# Designing a minibinder for an Actinomycetes monooxygenase

The target is a monooxygenase from Actinomycetes.

Target sequence: MKLSILDQVPLTEHAPTRSAALASGLALAHDADRLGYHRIWFAEHHNSQSFASAAPEMMTALALERTSTIRVGTGAILLPYYPAQKVSETMGLLSEVHPGRVDTGLGRAALNDPNYAAKIASLVQEFGANHPQPEGEPVGGIWVLGAGGSSAPLPGTLGAGYVHGHFLRPVGGEAATSAYREAAAQSGHTPHTVLAVRFVTAGTEERAHELAEALLLWRVRKDFGHDGPIPSTAAAASYQWSAQERARAQERSQALIVGTPATVRAQLLALAESHGADELMLNTLVNDPEDRLNAYQLIADCLID

Starting binder: MSEEEKLFQYLKENIGMSREQFDEAFGIAESGDTLAVKDFFEALNEDADDEEGIHEEFREFLRRHERIERNRRR

Predicted structure:
Amino acid sequence: MKLSILDQVPLTEHAPTRSAALASGLALAHDADRLGYHRIWFAEHHNSQSFASAAPEMMTALALERTSTIRVGTGAILLPYYPAQKVSETMGLLSEVHPGRVDTGLGRAALNDPNYAAKIASLVQEFGANHPQPEGEPVGGIWVLGAGGSSAPLPGTLGAGYVHGHFLRPVGGEAATSAYREAAAQSGHTPHTVLAVRFVTAGTEERAHELAEALLLWRVRKDFGHDGPIPSTAAAASYQWSAQERARAQERSQALIVGTPATVRAQLLALAESHGADELMLNTLVNDPEDRLNAYQLIADCLID
Amino acid sequence: MSEEEKLFQYLKENIGMSREQFDEAFGIAESGDTLAVKDFFEALNEDADDEEGIHEEFREFLRRHERIERNRRR
Repeated sequence: MKLSILDQVPLTEHAPTRSAALASGLALAHDADRLGYHRIWFAEHHNSQSFASAAPEMMTALALERTSTIRVGTGAILLPYYPAQKVSETMGLLSEVHPGRVDTGLGRAALNDPNYAAKIASLVQEFGANHPQPEGEPVGGIWVLGAGGSSAPLPGTLGAGYVHGHFLRPVGGEAATSAYREAAAQSGHTPHTVLAVRFVTAGTEERAHELAEALLLWRVRKDFGHDGPIPSTAAAASYQWSAQERARAQERSQALIVGTPATVRAQLLALAESHGADELMLNTLVNDPEDRLNAYQLIADCLID
Repeated sequence: MSEEEKLFQYLKENIGMSREQFDEAFGIAESGDTLAVKDFFEALNEDADDEEGIHEEFREFLRRHERIERNRRR
């Protein structure tokens, strides 16, 4: 099973400045390379009080220069914001300088763009022609990230990879990944199916649940329109939850895998099997960078051969 | 242009919200049920959520709706 990382470059109470969050993301890329992760991707967020990076292509460039083996890329460039030519120029440059190490992950989130499919098709065609990839990677290193079924067939038809955002939509992913694989088969392409999953792990169940409580507090406050950094476990422990907040946290916990490394490993493998996923892309939002690195280390020890 | 119409145009331009969707969201918000509004925004399309795309629009909707309703009560 291949393991990868999706880093949203979170602001935390531990590291509340954008400079510190960005430095932490680059340090994670270096550590992920050492730990044997297959890829690390950086997300795109604008005007966020929770996430520090709006320029994943720039984070990709910086991380490539600090690493040697790991694939680096975007998860995802919000393609509706840009002409396809701009993405081609930036990610193509990176692919020339770091051949066989660059992933171009594309998405739209809720953004409306009637040219979205055409932009994806043009990038797959160009990168397939100009940026050959190692065996086992999709055409041109192009990926489409989605959380629903309607976005899944196109990458299959084109020979791109598909990532289902389980942490965004924890139900319905089996149908989406099946639709992607069916479209790939009908078009004569090998599918590359990734499941993006949010997790929290630590050496004990008690510590894992303390960390998850802080993440759930962040998640629930965001549901009420309050954006902010990931809280410390101490802040979460002293927070006075309302009954409504607790009920919402229970709902949101469906998108989160929490436990010891053995518990998390078992649930990750079950999700990969049910979704027909070739790879798990891991995401965790943890206040203290030592707890975050420990989580990635513990899962790497369990799942990377 | 009214504050309500300005809010609609902002949401239409940024996330493609139709007039019918806006009127429904506005009606839900009158109940005071913030989580129902959140669920409505997440249901706008299969890829919508506040981590990847709708966050600022949802937050602005809540803020501007509250201001509009406060001004109507005066």

Every structure and binding outcome here is a computed prediction, not a measurement.

1. What do the binder mutations N45L, A48S, E57Q and R59Q do? Together they are predicted to boost binding, and the variant becomes the current lead. Positions 45 and 48 give up backbone hydrogen bonds to target R169, and the new loop serine bonds to the backbone of target A109. Binder D47 adds contacts with target R108, A147 and G148. Better loop anchoring may explain the gain, though no single mutation can be credited.

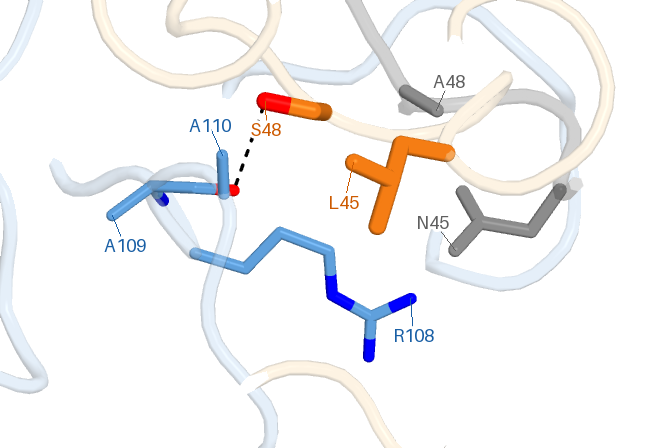
A48S and N45L near target R108, A109 and A110, with the old binder overlaid on the new pose, old side chains gray, new ones orange and target residues blue. Throughout, dashed lines are the polar contacts of just the one model drawn; the discussion ignores those that don't recur across predictions.

2. How do L35F, E42D, L45I and D50E fare? Predicted binding falls sharply, and the variant cannot be placed reliably. In the current lead, L35 of helix 3 rests against target D223, F224 and R248, while binder E42 pairs with target R252. These contacts may depend on side-chain size as well as chemistry.

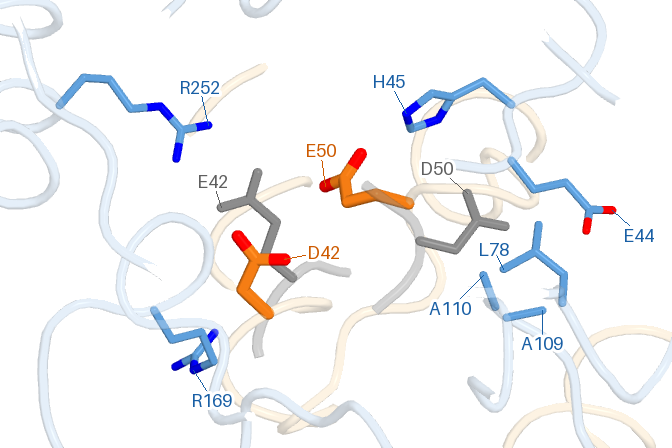
D50E and E42D overlaid on the earlier pose, near target L78, A109, R169 and R252.

3. What follows from D49S, E51D, E52D and H55S? The set is predicted to diminish binding. Both shortened acids in helix 4 keep their salt bridges, but position 55 loses its packing against target K222 and its hydrogen bond to D227. Binder position 49 also stops bonding to the target backbone.

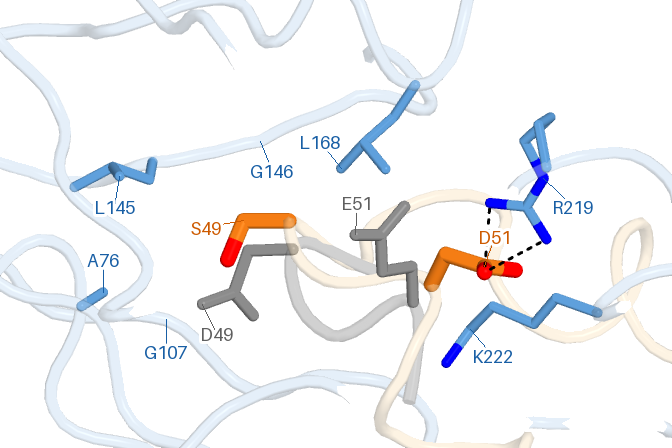
D49S and E51D beside target G107, L145, L168 and R219.

4. What about I15A, G53Q, I54R and E56D? Modelled binding drops steeply, with no dependable pose. All four original residues only graze the target, so their contacts do not explain the loss.

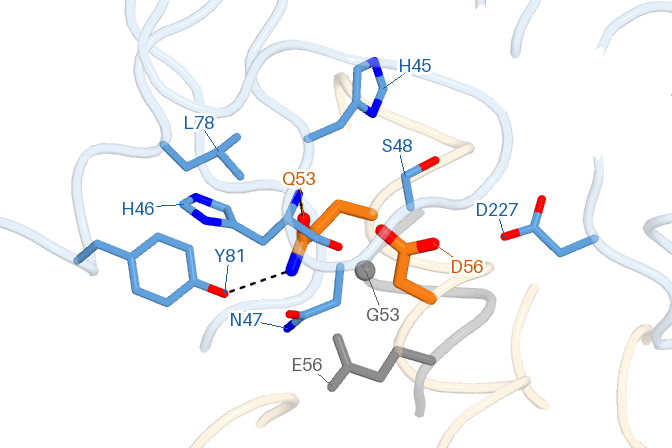
G53Q and E56D near target H45, N47, L78 and Y81.

5. How does the binder respond to K38R, D49R, D50E and I54M? These mutations are predicted to diminish binding greatly. Loop position 49 trades hydrogen bonds to the backbone of target R108 and A109 for a positive charge near target R169. Binder D47 also loses its salt bridge to R108, suggesting that repulsion unsettles the loop.

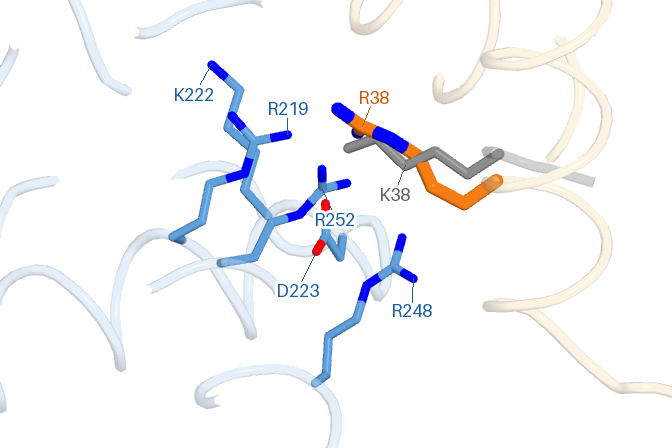
K38R among target R219, D223, R248 and R252.

6. What happens with A25L, K38R, A43K and D49S? This step is predicted to boost binding, and all four mutations enter the current lead. Binder R38 keeps the salt bridge to target D223, while L25 and K43 make no lasting contact. Binder S49 retains only its packing against target L145, but its neighbors D47 and S48 gain bonds to the backbone of target S150 and R108, respectively. K38R and D49S each appear in an earlier losing set, so neither guarantees a gain.

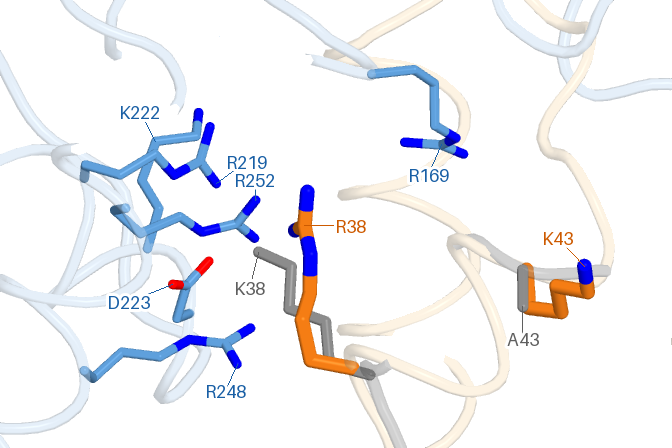
K38R and A43K with target R169, R219, D223 and R252.

7. What is the effect of R38W, S49W, G53M and Q57W? They are predicted to diminish binding despite adding contacts. Binder W49 lies against target A76, L145, F167 and L168, and binder M53 reaches target Y81. However, position 38 loses its salt bridge and binder D47 lets go of target S150, which may outweigh the added packing.

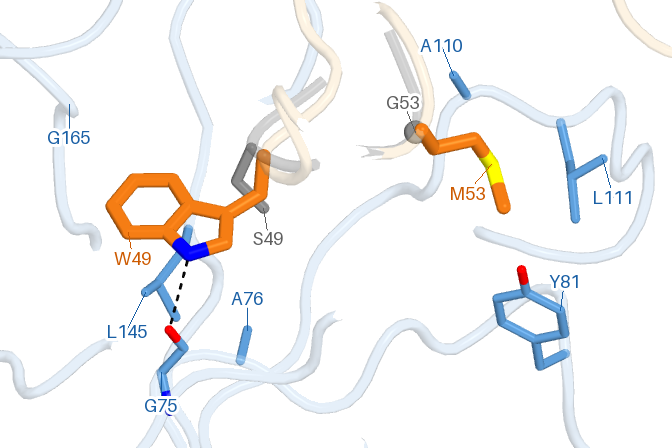
S49W and G53M beside target A76, Y81, L111 and L145.

8. Where do I15M, E46Q, D50S and E51R take the design? Its predicted binding becomes much weaker. Binder E51 forms salt bridges with target R198 and R219, whereas arginine here sits near the like charges of R219 and R252. The reversal is a plausible cause, although the binder also loses its D47 salt bridge.

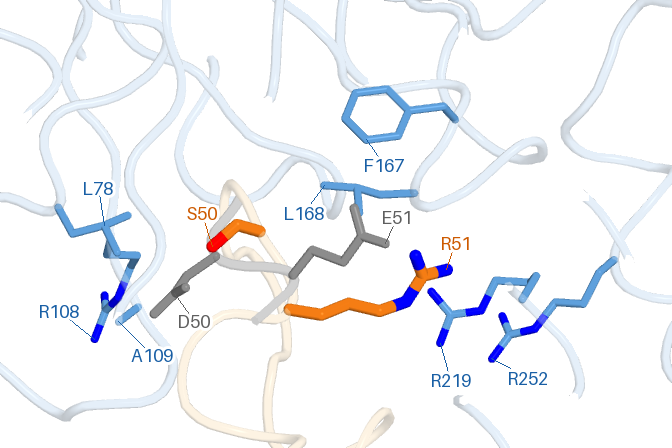
E51R and D50S near target L78, L168, R219 and R252.

9. How do D39Q, E42K, E51N and F58H compare with the current lead? They are predicted to diminish binding severely, and no trustworthy pose emerges. Three acids that pair with target R248, R252, R198 and R219 disappear together, probably spoiling the charge match.

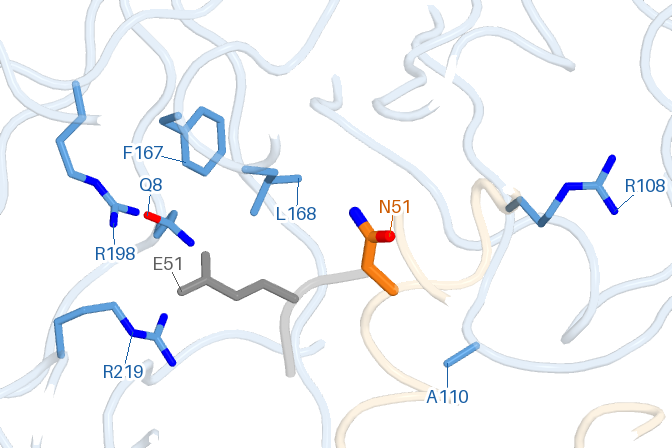
E51N overlaid on the earlier pose, near target Q8, R198 and R219.

10. What comes of L35V, D39W, S48Q and F58T? Expected binding is far poorer, and the placement is uncertain. In the current lead, L35 and F58 both cover target D223 and F224, which smaller side chains may do less well. Tryptophan also cannot reproduce binder D39's salt bridge to target R248.

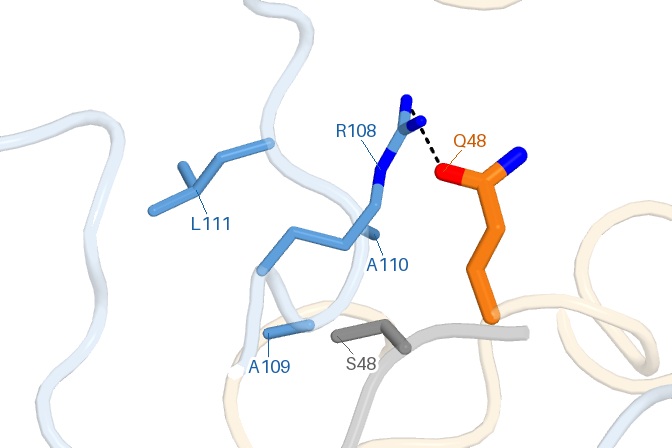
S48Q beside target R108, A109, A110 and L111.

11. What do I15N, E42R, D47Q and I54E change? The combination is predicted to diminish binding. Binder Q47 keeps hydrogen bonds to target G149 and S150 but loses the salt bridge to R108, and binder R42 faces the positive charges of target R169 and R252. A new bridge from binder E54 to R169 apparently cannot compensate.

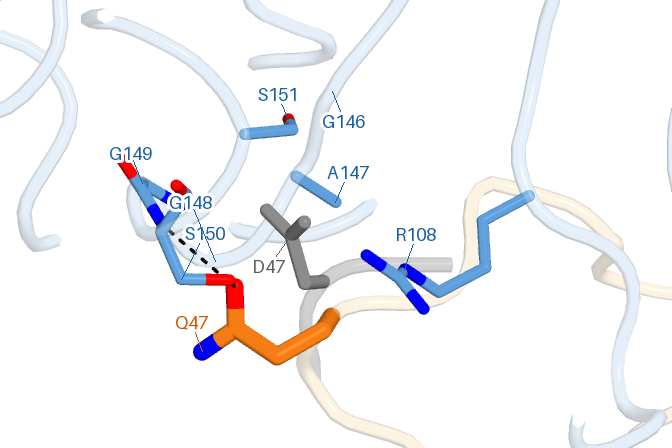
D47Q with target R108 and the G146 to S151 stretch.

12. How does a variant with L35E, D47A, D50H and L62F perform? Computed binding declines heavily, leaving no credible pose. Alanine cannot make the side-chain hydrogen bonds that binder D47 offers the target's G148 to S151 loop. L35E also puts a charge at a packing position, so several causes are possible.

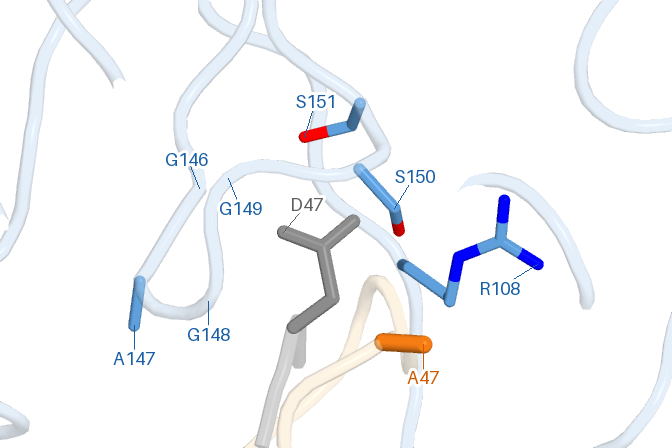
D47A overlaid on the earlier pose, near target R108, S150 and S151.

13. What if the mutations are D39E, D47T, E56S and F58N? They are predicted to diminish binding substantially, with the pose unresolved. Threonine lacks the charge that suits target R108, and asparagine lacks the ring that lies against target D223 to G225. Either loss could contribute.

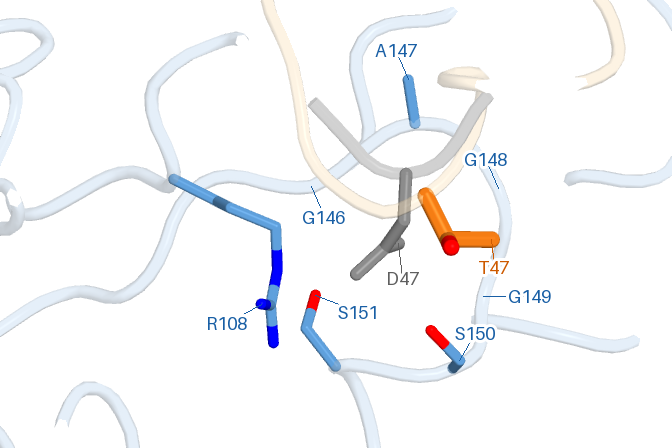
D47T overlaid on the earlier pose, near target R108, G148 and S150.

14. What results from E46D, E52Q, G53V and H55V? Predicted binding is much reduced, and the new contacts cannot be read reliably. In the current lead, E52 pairs with target K222 and H55 bonds to the backbone of target H226. Glutamine lacks the charge and valine the polar group for those roles, which may account for the drop.

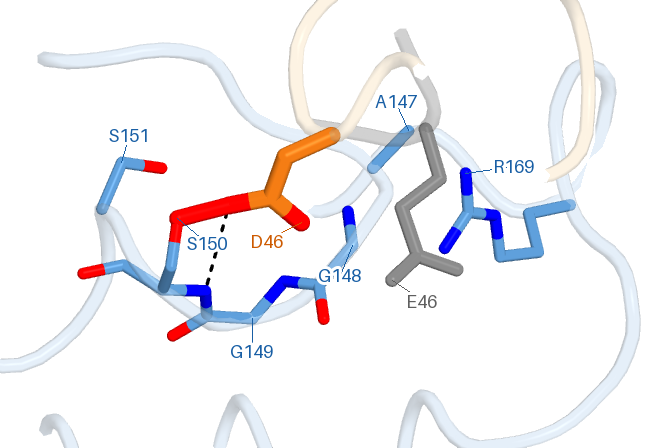
E46D near target G148, G149, S150 and R169.

15. How do E42K, D47N, S48N and E51H affect the design? They are predicted to diminish binding strongly, and the binder finds no convincing position. The set removes acids serving target R252, R108, R198 and R219, again pointing to a need for negative charge.

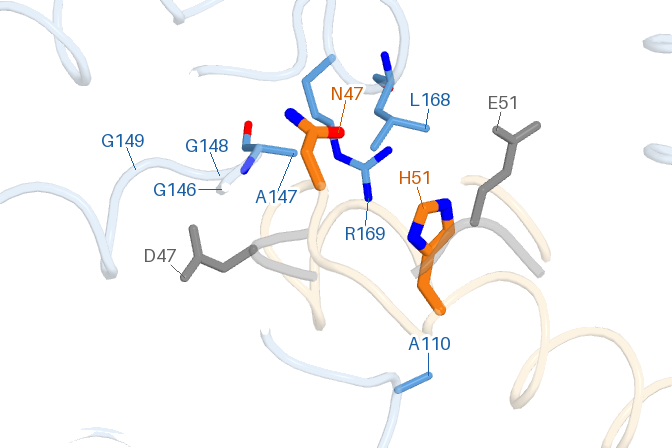
D47N and E51H overlaid on the earlier pose, near target G148, L168 and R169.

16. What do S49N, E51K, F58W and L62R bring? Modelled binding falls far below that of the current lead. Binder W58 packs against the same residues as phenylalanine, but binder K51 loses the links to target Q8, R198 and R219. As in step 8, reversing this charge is a likely contributor.

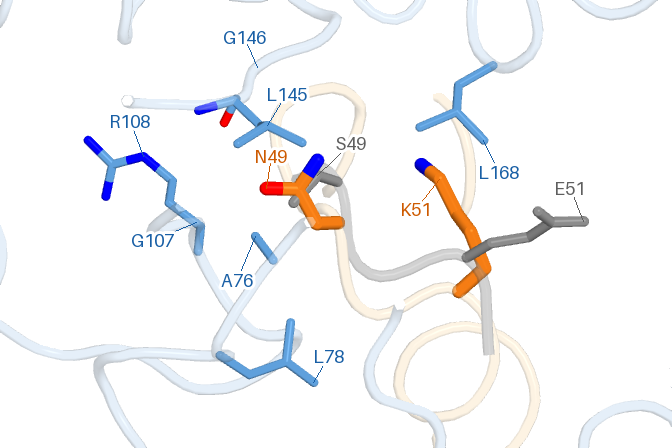
S49N and E51K near target R108, L145 and L168.

The best design comes from step 6 and is predicted to bind far better than the start. It carries A25L, K38R, A43K, N45L, A48S, D49S, E57Q and R59Q.

Final binder: MSEEEKLFQYLKENIGMSREQFDELFGIAESGDTLAVRDFFEKLLEDSSDEEGIHEQFQEFLRRHERIERNRRR

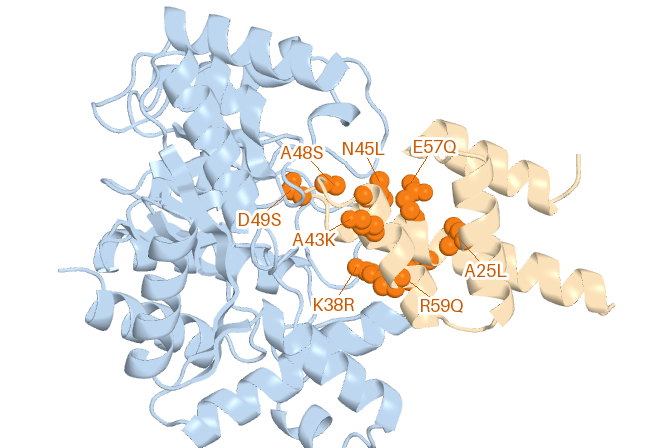
The final complex, with the target pale blue, the binder pale orange and side chains that differ from the start as orange spheres.

The predictions favor a binder that meets this target's positive charges with acids: D39 for target R248, E42 for R252, D47 for R108, E51 for R198 and R219, and E52 for K222. They also favor small polar side chains in the binder's loop from 47 to 50, where D47, S48 and D50 bond to the target backbone. Hydrophobic L35 and aromatic F58 supply packing around target F224, while binder H55 both packs and hydrogen-bonds nearby.

Sets that remove the acid at binder position 42, 47 or 51, shrink 55 or 58, or put a bulky residue at 49 all have weaker predicted binding. Because every mutation is tested alongside others, these preferences remain inferences.